Researcher: The target is a putative gypsy-type transposase domain-containing protein from Escallonia herrerae, and the sequence here may be one domain of it. The binder is a 94-residue minibinder.
Target sequence: MTTLDEIGVYWDMFINGSRVPLHPFFIRVLKVYGLAPGQFSPHAWHFMSFFIHQCHKLGLNPRVRVFRWFFTICTITKQVGWYFLSRRPKAKANLSPHPPSSNHHWKERFLFVKLPKSQRSEVNNVWLAECETRACNKLREIDLSETDLEHIGKLKRAEPLESRYPLSNAQLCKCGIIFPLEPQDFANEADEEEEEEEEGKNDPDKALTKP
Starting design: MLRTFDNGQVTTYEARDREGNPVLLKIDYARDEATGELVQSGAAEVPAKLDSDDRPVPDSALPDRVYQHTFDPETGERTVRELTPEEARAFLAR

Backbone model:
Amino acid sequence: MTTLDEIGVYWDMFINGSRVPLHPFFIRVLKVYGLAPGQFSPHAWHFMSFFIHQCHKLGLNPRVRVFRWFFTICTITKQVGWYFLSRRPKAKANLSPHPPSSNHHWKERFLFVKLPKSQRSEVNNVWLAECETRACNKLREIDLSETDLEHIGKLKRAEPLESRYPLSNAQLCKCGIIFPLEPQDFANEADEEEEEEEEGKNDPDKALTKP
Amino acid sequence: MLRTFDNGQVTTYEARDREGNPVLLKIDYARDEATGELVQSGAAEVPAKLDSDDRPVPDSALPDRVYQHTFDPETGERTVRELTPEEARAFLAR
């Protein structure tokens, strides 16, 4: 298996609060669902970024089971291999009550972006990965820790934030989605060799045309 | 490459398009602190070429593509407009 130093992403992911290097919470969500980053519609990144932001505002570390208590993963009709996130009914008043509308043309702007070496083994790059949404959405109260329940309670009681537009770069910096990096960090990453990894292609539709 | 300005105004990535051509992706959002309205926002795919060290640098032979996103404060609906070359140069100079 050839090691890839890039991931395929859609341009609108960045508009909706996704950044590279990926925030640890983004990586944990991808791992729990077994998906590559490009398999989420851009609107899903809006929900994830707002969740991180709201947790930060309350002094909480974002937790995946808490996130899954508020959101479900859904298949997209006629778009096999892509997924979106939907608010559970009990979450609509608390987290992202007025999300922005979806861009129907988001698939038209696709890019390959480098990952830092430290994240290449952490990010699933199997483009044909499938999430069993029914199983992934199964979350019982017995599966939640005492800390999960505490965070859920705090998030439910928090003042809802305006969510009709994406977080600003300043907001993304404050909650740690944007990391301040020096240019030399990127050059050093380019010089390092990686261990061989079990990775697939990062864009199944374009894998055959990639140099 | 990732580059962040001190105030978090612009993020720049080394990227490639679907055809494998090098591009620099720049993302910027600015907001009027008094009104909450977006004053200047956009994302630019800056066509690039590789220099002698295989580093991407802007390719001045190709136009910059900068898209301005405006969000309706009542509905949250996004409108996207491609900036003219003059508007794009002003945006990218920041």
């Amino acid at each position: 298996m050839t090691t890839l130093d890039e991931i395929g992403v859609y341009w609108d992911m960045f508009i909706n609060g996704s950044r590279v290097p990926l925030h640890p919470f983004f990586i944990r969500v991808l791992k729990v669902y077994g998906l590559a980053p490009g398999q989420f519609s851009p609107h899903a990144w809006h929900f994830m970024s707002f969740f991180i932001h709201q947790c930060h505002k309350l002094g909480l570390n974002p937790r995946v089971r808490v996130f899954r208590w508020f959101f479900t993963i859904c298949t997209i009709t006629k778009q096999v291999g892509w997924y979106f996130l939907s608010r559970r009914p009990k979450a609509k008043a608390n987290l992202s009550p007025h999300p922005p509308s979806s861009n129907h043309h988001w698939k038209e702007r696709f890019l390959f972006v480098k990952l830092p070496k430290s994240q290449r083994s952490e990010v699933n790059n199997v483009w044909l990965a499938e999430c069993e949404t029914r199983a992934c959405n199964k979350l019982r109260e017995i599966d939640l820790s005492e800390t999960d329940l505490e965070h859920i309670g705090k998030l439910k009681r928090a003042e809802p934030l305006e969510s009709r537009y994406p977080l600003s770069n300043a907001q993304l910096c404050k909650c740690g989605i944007i990391f301040p990096l020096e240019p030399q960090d990127f050059a050093n990453e380019a010089d390092e060799e990686e261990e061989e990894e079990e990775e697939g292609k990062n864009d199944p539709d374009k894998a055959l045309t990639k140099p | 490459m990732l580059r962040t300005f001190d105030n978090g105004q612009v993020t720049t990535y080394e990227a490639r398009d679907r055809e494998g051509n090098p591009v620099l992706l720049k993302i910027d959002y600015a907001r009027d602190e008094a009104t909450g309205e977006l004053v200047q926002s956009g994302a630019a795919e800056v066509p690039a070429k590789l220099d002698s060290d295989d580093r991407p640098v802007p390719d001045s032979a190709l136009p910059d593509r900068v898209y301005q996103h405006t969000f309706d404060p009542e509905t949250g609906e996004r409108t996207v407009r491609e900036l003219t070359p003059e508007e794009a140069r002003a945006f990218l100079a920041r």
Where does the binder sit?

Modeller: Its strands lie against a mixed surface. The target offers a greasy patch (Trp11, Phe14 and Ile15 on a helix, Leu111 and Val113 on a strand), charged residues nearby (Glu6, Asp12, Arg109, Lys114), and loops around Pro100 to Asn103 and Arg164 to Ser168. Every structure and every binding outcome we discuss is computed; none is measured.

Researcher: Take Leu2Ala/Arg16Tyr first. Leu2, in a loop, rests on target Pro21. Arg16, on the first strand, forms a salt bridge with target Glu6, and it pairs backbone to backbone with Phe112 while lying against it. Judge this mutant: does predicted binding drop?

Modeller: Yes, it drops, by a large margin in the predictions, so the starting design remains the running best. The model finds no trustworthy placement, so there are no new contacts to read. Tyrosine has no charge to answer Glu6, which may be the trouble, but the two mutations are not separated.

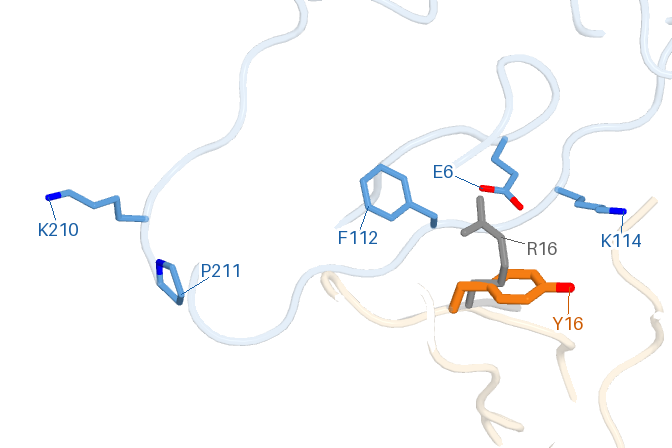
Arg16Tyr, with the old side chain in gray, the new one in orange and target residues Glu6, Phe112 and Lys114 in blue. Throughout, dashed lines are the polar contacts of just the one model drawn; the text counts only contacts that most of the models share.

Researcher: Next, Tyr13Phe/Arg78Ser on the starting design. Tyr13, on the first strand, touches target Phe14, Val20 and Val113, and its side chain hydrogen-bonds to the backbone of Val20. Arg78, on the sixth strand, has a salt bridge with target Asp12 and contacts Asn103. Does the mutant sacrifice predicted binding strength?

Modeller: Yes, some computed strength is clearly sacrificed, and the starting design stays the running best. Phe13 keeps only Phe14, while the Ser78 side chain hydrogen-bonds to the backbone of target Ser101. The pose also shifts. Phenylalanine lacks the hydroxyl and serine lacks the charge; either loss, or both, could be to blame.

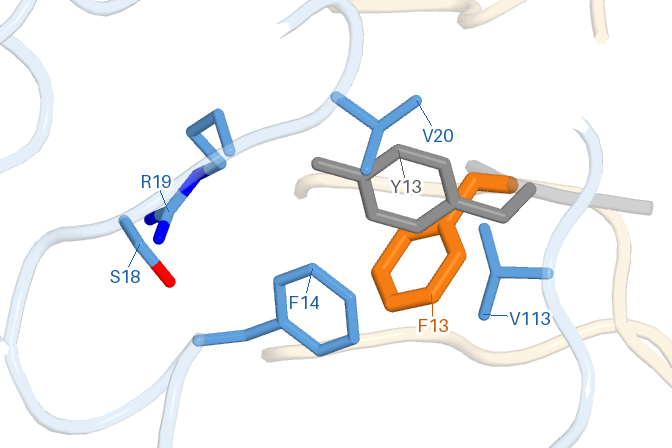
Tyr13Phe beside target residues Phe14, Val20 and Val113.

Researcher: Now Val23Ile/Tyr29Thr, both on the second strand. Val23 only grazes target Leu111, and Tyr29 lies against target Ile15. When you have a moment, I would like to know how its predicted affinity compares with the running best.

Modeller: It is predicted to outperform the starting design and becomes the running best. Thr29 now meets target Ser168 and pairs backbone to backbone with Asn169, while Ile23 has no steady contact. The pose shifts, and Arg78 trades its Asp12 salt bridge for a hydrogen bond to Asn16. A small, polar threonine may suit that polar stretch, though the pair shares the credit.

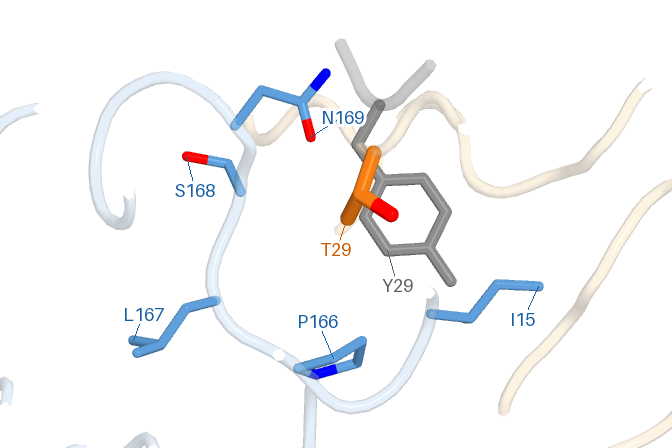
Tyr29Thr near target residues Ile15, Ser168 and Asn169.

Researcher: Then Tyr13Gln/Glu14Tyr. Tyr13 has the contacts it had at the start. Glu14, next to it, pairs with the backbone of target Lys114, lies against it and forms a salt bridge with it. Can this mutant out-bind the running best in the predictions?

Modeller: No, it is expected to fall short, so the running best stays. Gln13 keeps Phe14, Val20 and the hydrogen bond to the Val20 backbone, but loses Val113. Tyr14 merely brushes Phe112, Val113 and Lys114. Glutamine brings no aromatic ring to a greasy patch, which may matter, but the mutations are not separated.

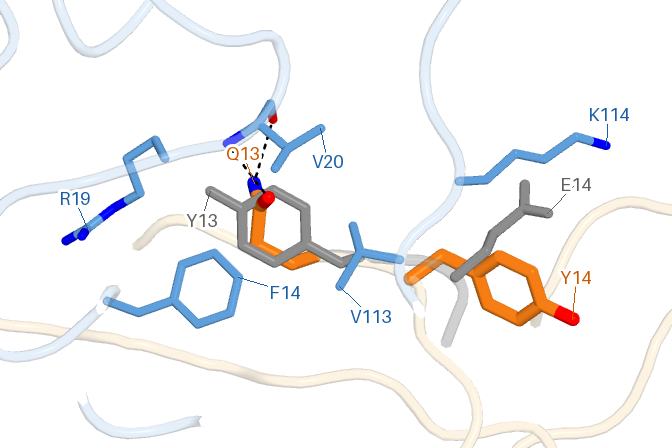
Tyr13Gln and Glu14Tyr with target residues Phe14, Val20, Val113 and Lys114.

Researcher: Asp28Leu/Thr79Ser comes next. Asp28, on the second strand, just reaches target Asn169; Thr79, on the sixth, has no steady contact. Judge the mutant: does modelled binding drop?

Modeller: No, it climbs in the predictions, and this mutant is the new running best. Yet Leu28 has no steady contact and Ser79 only skims target Asn103. The pose shifts so that the binder's Glu37 and Val39 meet target Ser168 and Leu38 pairs with the backbone of Asn169. The gain may come through that shift; the new side chains' own contacts do not explain it.

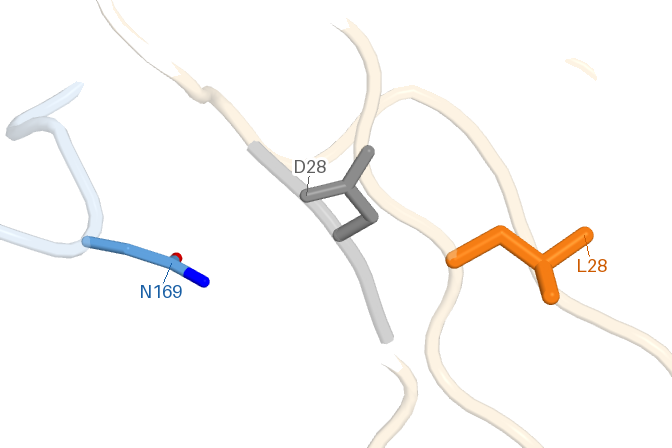
Asp28Leu and the nearby target residue Asn169.

Researcher: What about Thr4Ser alone? Thr4 is in a loop and has no steady contact with the target. Does this mutation sacrifice predicted binding strength?

Modeller: No, computed strength is preserved: the mutant comes out about level, and the running best is unchanged. Ser4 touches nothing steadily either, although the pose shifts and the binder's Val80 reaches target Asn103. Both residues are small and carry a hydroxyl, so little changes chemically.

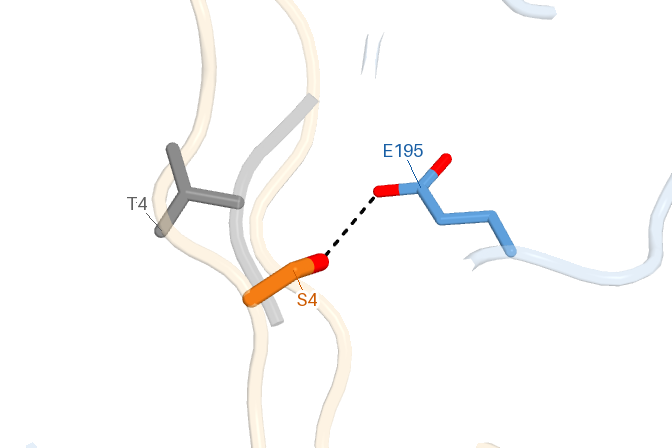
Thr4Ser, with the old binder laid onto the new pose and target residue Glu195 shown.

Researcher: Consider Lys26Gln/Arg78Gln. Lys26, on the second strand, has no steady contact. Arg78 hydrogen-bonds to target Asn16 and lies against Pro100 and Pro166. How does this mutant's predicted affinity compare with the running best?

Modeller: The two are predicted to match closely, so the running best stays. Gln78 keeps Asn16 and Pro100, exchanges Pro166 for Asn103, and hydrogen-bonds with Ser101 through both its side chain and its backbone. Gln26 remains without steady contact. Glutamine is uncharged but still polar, which may be enough at position 78.

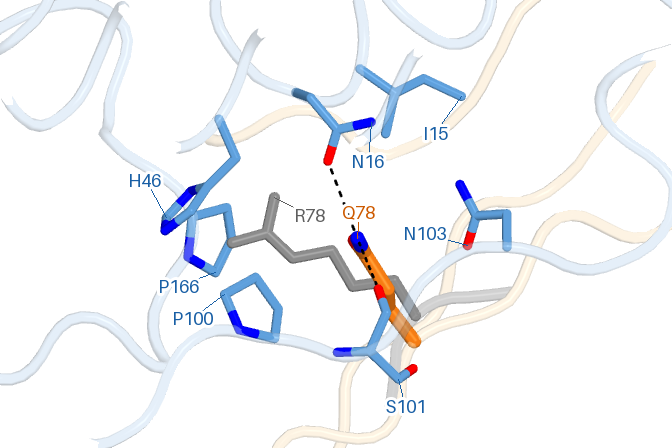
Arg78Gln among target residues Asn16, Pro100, Ser101, Asn103 and Pro166.

Researcher: Glu37Ser is a single mutation on the third strand, where Glu37 rests on target Ser168. Can it out-bind the running best in the model?

Modeller: No, it is predicted to tie, and the running best holds. Ser37 only just reaches Ser168, while the binder's Val80 gains Asn103. Serine is shorter, which fits the weaker contact, and that contact seems to count for little.

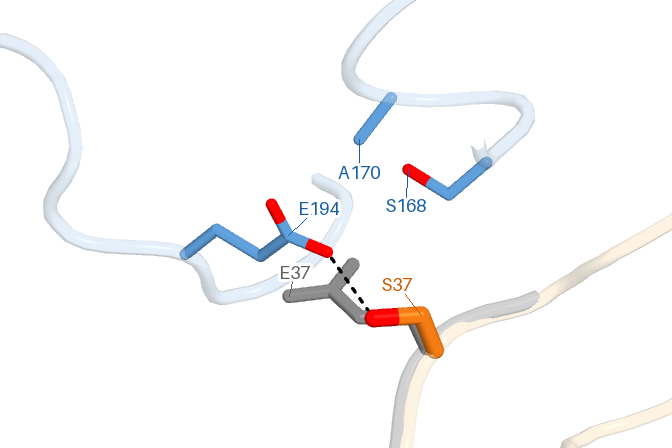
Glu37Ser beside target residue Ser168.

Researcher: Pro73Leu, also alone, falls in a loop, where Pro73 lies against target Tyr165. Judge the variant: does predicted binding drop?

Modeller: Yes, it clearly drops in the predictions, so the running best stays. Leu73 still rests on Tyr165, so the contacts do not explain the loss. Proline is the more rigid residue, and the loop may depend on that. With only one mutation here, the predicted loss belongs to it.

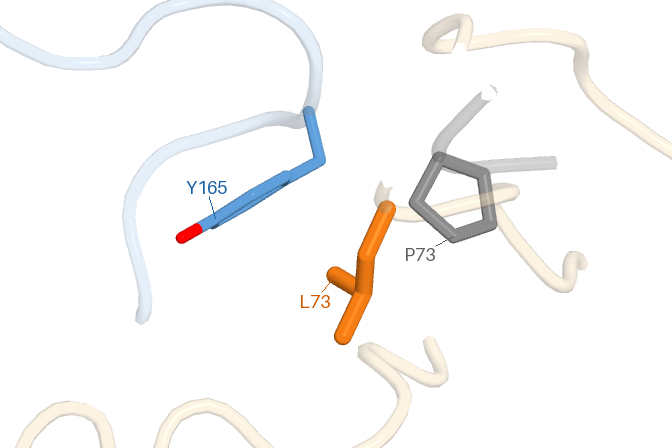
Pro73Leu against target residue Tyr165.

Researcher: Ile23Val puts the starting residue back on the second strand. Ile23 has only a fleeting contact with target Leu111. Does the mutation sacrifice predicted strength?

Modeller: No, computed strength improves, and this mutant becomes the running best. Val23 now sits firmly against Leu111, and the binder's Leu38 gains contact with target Asn169. Arg18 loses its hydrogen bond to the backbone of Lys107. Valine is slightly smaller and may fit better; the gain is its own, as nothing else is mutated.

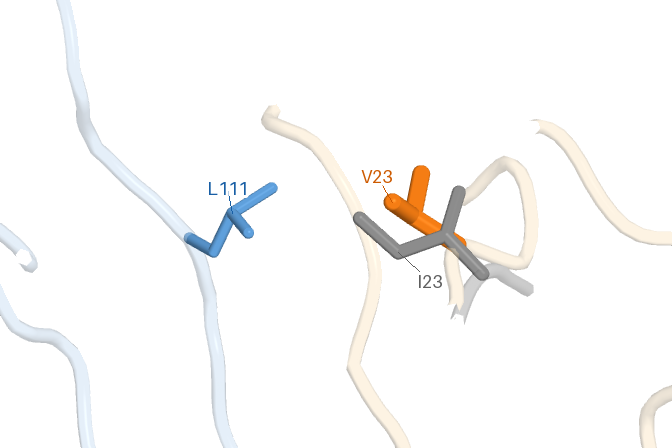
Ile23Val facing target residue Leu111.

Researcher: Now Ala15Trp/Glu45Trp. Ala15, on the first strand, touches target Leu111 and Val113. Glu45, on the third, hydrogen-bonds to target Trp11 and lies against it. How does the mutant's predicted affinity compare with the running best?

Modeller: It falls far short in the predictions, and the running best stays. The model cannot place it reliably, so no new contacts can be described. Tryptophan is far bulkier than alanine and may not fit at position 15, but Glu45Trp could be at fault as well.

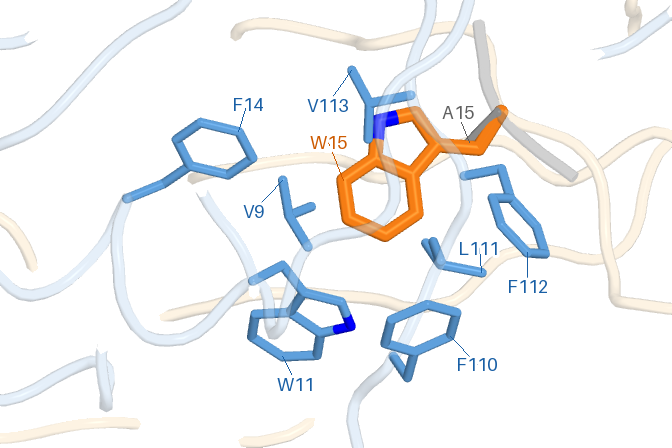
Ala15Trp, laid onto the earlier design's pose, with target residues Trp11, Phe14, Leu111 and Val113.

Researcher: Tyr13Arg/Pro73Phe returns to two familiar positions. Tyr13 still touches target Phe14, Val20 and Val113 and hydrogen-bonds to the Val20 backbone; Pro73 now only skims Arg164 and Tyr165. Can this mutant out-bind the running best in the model?

Modeller: No, it is predicted to fall far short, and the running best stays. Again there is no dependable pose. Arginine would bring a charge to a greasy patch, a plausible cause, but Pro73Phe also removes the loop's proline, and the two effects are not separated.

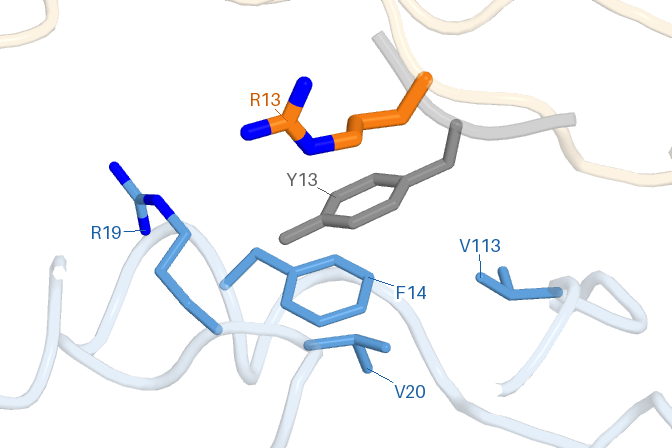
Tyr13Arg, laid onto the earlier design's pose, near target residues Phe14, Val20 and Val113.

Researcher: Glu14Pro/Arg78Gln is next. Glu14 has its backbone pairing, packing and salt bridge with target Lys114. Arg78 hydrogen-bonds to Asn16, donates or accepts through its backbone at Ser101, and touches Pro100 and Pro166. Does modelled binding drop?

Modeller: No, it holds about steady in the predictions, and the running best is kept. Pro14 only grazes Phe112, Val113 and Lys114. Gln78 keeps Asn16, Pro100 and Ser101, and adds Asn103. Proline has no charge for Lys114, so that salt bridge looks dispensable, unless Gln78 is making up for it.

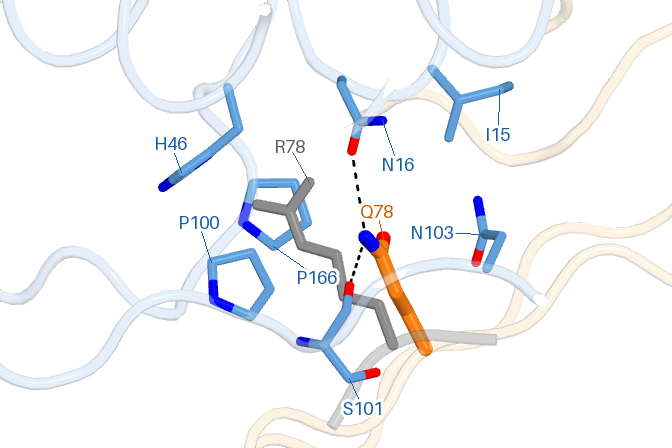
Arg78Gln with target residues Asn16, Pro100, Ser101, Asn103 and Pro166.

Researcher: Leu25Asn/Ile27Leu changes the second strand. Leu25 lies against target Trp11, Phe14 and Leu111, and Ile27 against Phe14. Does the mutant sacrifice predicted binding strength?

Modeller: Yes, a great deal of computed strength is sacrificed, so the running best stays. No reliable pose emerges. Asparagine is polar where the target is greasy, which makes it the likelier culprit, since leucine and isoleucine are so alike. That remains an inference, because the two are mutated together.

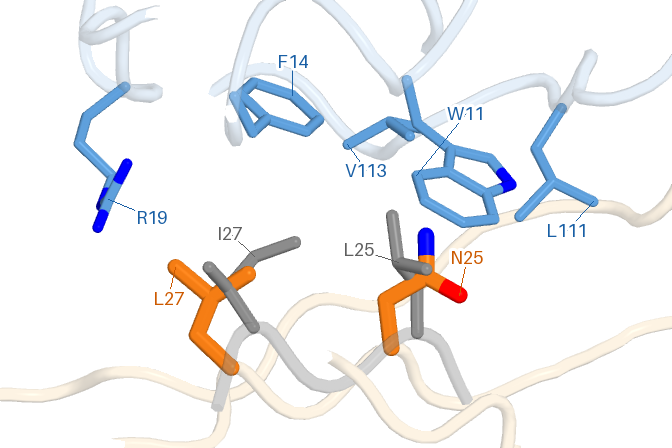
Leu25Asn and Ile27Leu, laid onto the earlier design's pose, with target residues Trp11, Phe14 and Leu111.

Researcher: And Val39Ile/Ser79Asp? Val39, on the third strand, rests on target Ser168; Ser79 lightly touches Asn103. How does its predicted affinity compare with the running best?

Modeller: It is expected to match the running best closely, and so does not replace it. Ile39 stays on Ser168, while Asp79 has no steady contact. Valine and isoleucine are similar greasy residues, and position 79 has little contact to lose.

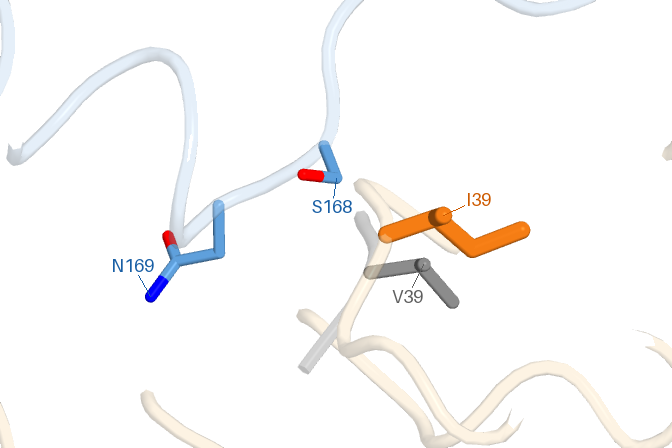
Val39Ile near target residues Ser168 and Asn169.

Researcher: Leu38Gln/Val80Leu follows. Leu38, on the third strand, pairs with the backbone of target Asn169 and also lies against it. Val80, on the sixth, touches Trp11 and Arg109. Can the mutant out-bind the running best in the predictions?

Modeller: No, it is predicted to tie, and the running best stays. Gln38 keeps the backbone pairing but loses the side-chain packing. Leu80 keeps both its partners and adds Asn103. Leucine is a little larger than valine, so its extra contact may offset what position 38 gives up.

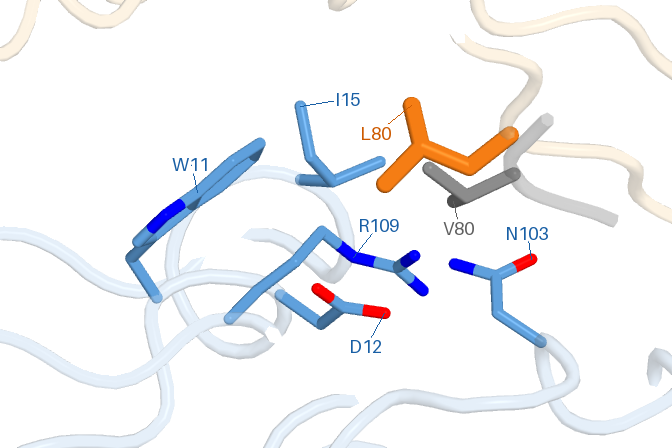
Val80Leu among target residues Trp11, Asn103 and Arg109.

Researcher: Thr29Tyr/Arg78Met restores the starting tyrosine at 29. Thr29 now only brushes target Asn169, while Arg78 has its hydrogen bonds with Asn16 and Ser101 and its contacts with Pro100 and Pro166. Does predicted binding drop?

Modeller: No, it holds about steady in the model, and the running best is unchanged. Tyr29 hydrogen-bonds to target Arg19 and rests on Asn169. Met78 loses the hydrogen bonds but lies against Ile15, Asn103 and Tyr165. Methionine is long and greasy, so it may swap polar contacts for greasy ones at little cost.

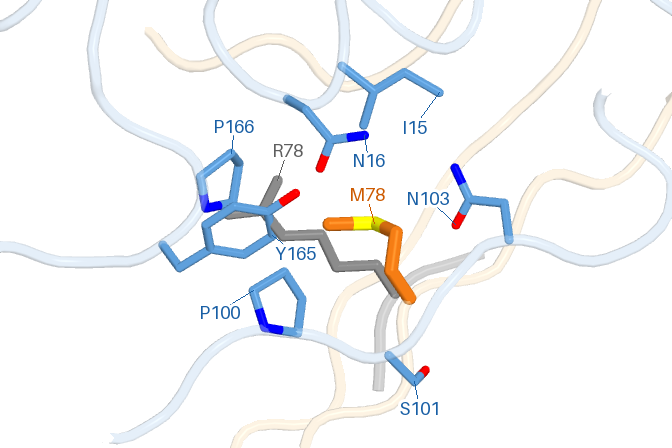
Arg78Met with target residues Ile15, Asn16, Ser101, Asn103 and Tyr165.

Researcher: Ala15Gln/Arg16His goes back to the first strand. Ala15 touches target Leu111 and Val113; Arg16 has its salt bridge with Glu6 and its backbone pairing with Phe112. Does the mutant sacrifice predicted strength?

Modeller: Yes, a large share of computed strength is sacrificed, and the running best stays. The model offers no dependable pose. Histidine is shorter and less reliably charged than arginine, so it may answer Glu6 poorly, but glutamine is also larger and more polar than alanine. The two are not separated.

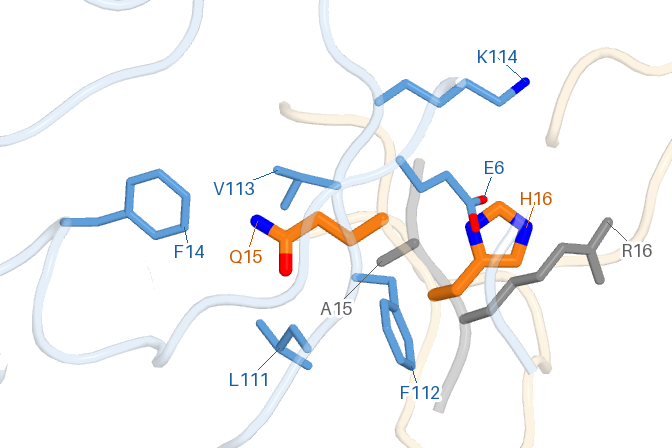
Arg16His and Ala15Gln with target residues Glu6, Leu111, Val113 and Lys114.

Researcher: Which design is the overall best, then?

Modeller: The Ile23Val mutant, predicted to bind far better than the start. It differs from the starting design by Asp28Leu, Tyr29Thr and Thr79Ser.
Final design: MLRTFDNGQVTTYEARDREGNPVLLKILTARDEATGELVQSGAAEVPAKLDSDDRPVPDSALPDRVYQHTFDPETGERSVRELTPEEARAFLAR

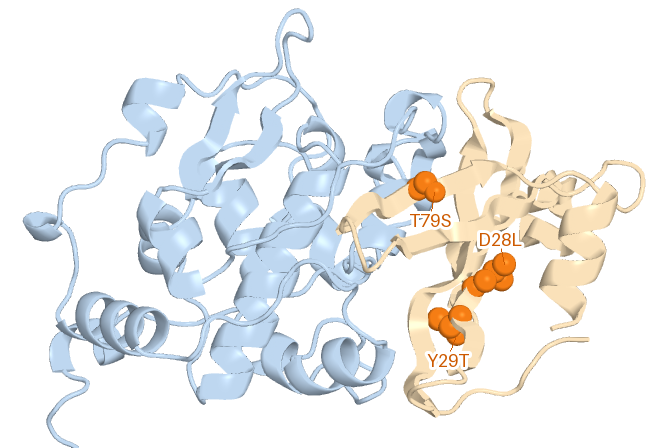
The whole final complex, with the target in pale blue, the binder in pale orange and the side chains that differ from the start as orange spheres.

Researcher: What does this target want from a binder?

Modeller: The predictions favor a first strand with Tyr13, aromatic and hydroxyl-bearing, against Phe14, Val20 and Val113; a small Ala15 beside Leu111 and Val113; and a positive Arg16 facing Glu6. Every mutant that changes any of these does worse, though always with a second mutation. Glu14 looks more negotiable.

On the second strand, they favor greasy Leu25 and Ile27 against Trp11, Phe14 and Leu111, again with doubt about which matters more. Valine beats isoleucine at 23 in the one direct comparison. Leu28 and Thr29 arrive in improved mutants, but neither is isolated, and tyrosine at 29 can also tie.

Pro73 is worth keeping: leucine alone costs predicted strength. Position 78 seems to want a side chain with reach, since glutamine and methionine appear in ties and short serine in a loss, all in paired mutations. Positions 37, 38, 39 and 80 tolerate the changes tried. Tyr67, His69 and Phe71 also make contacts, but are never mutated, so their worth is open.

What the predictions advise against is polar or charged residues facing the greasy patch, bulk at 15, and loss of the positive charge at 16.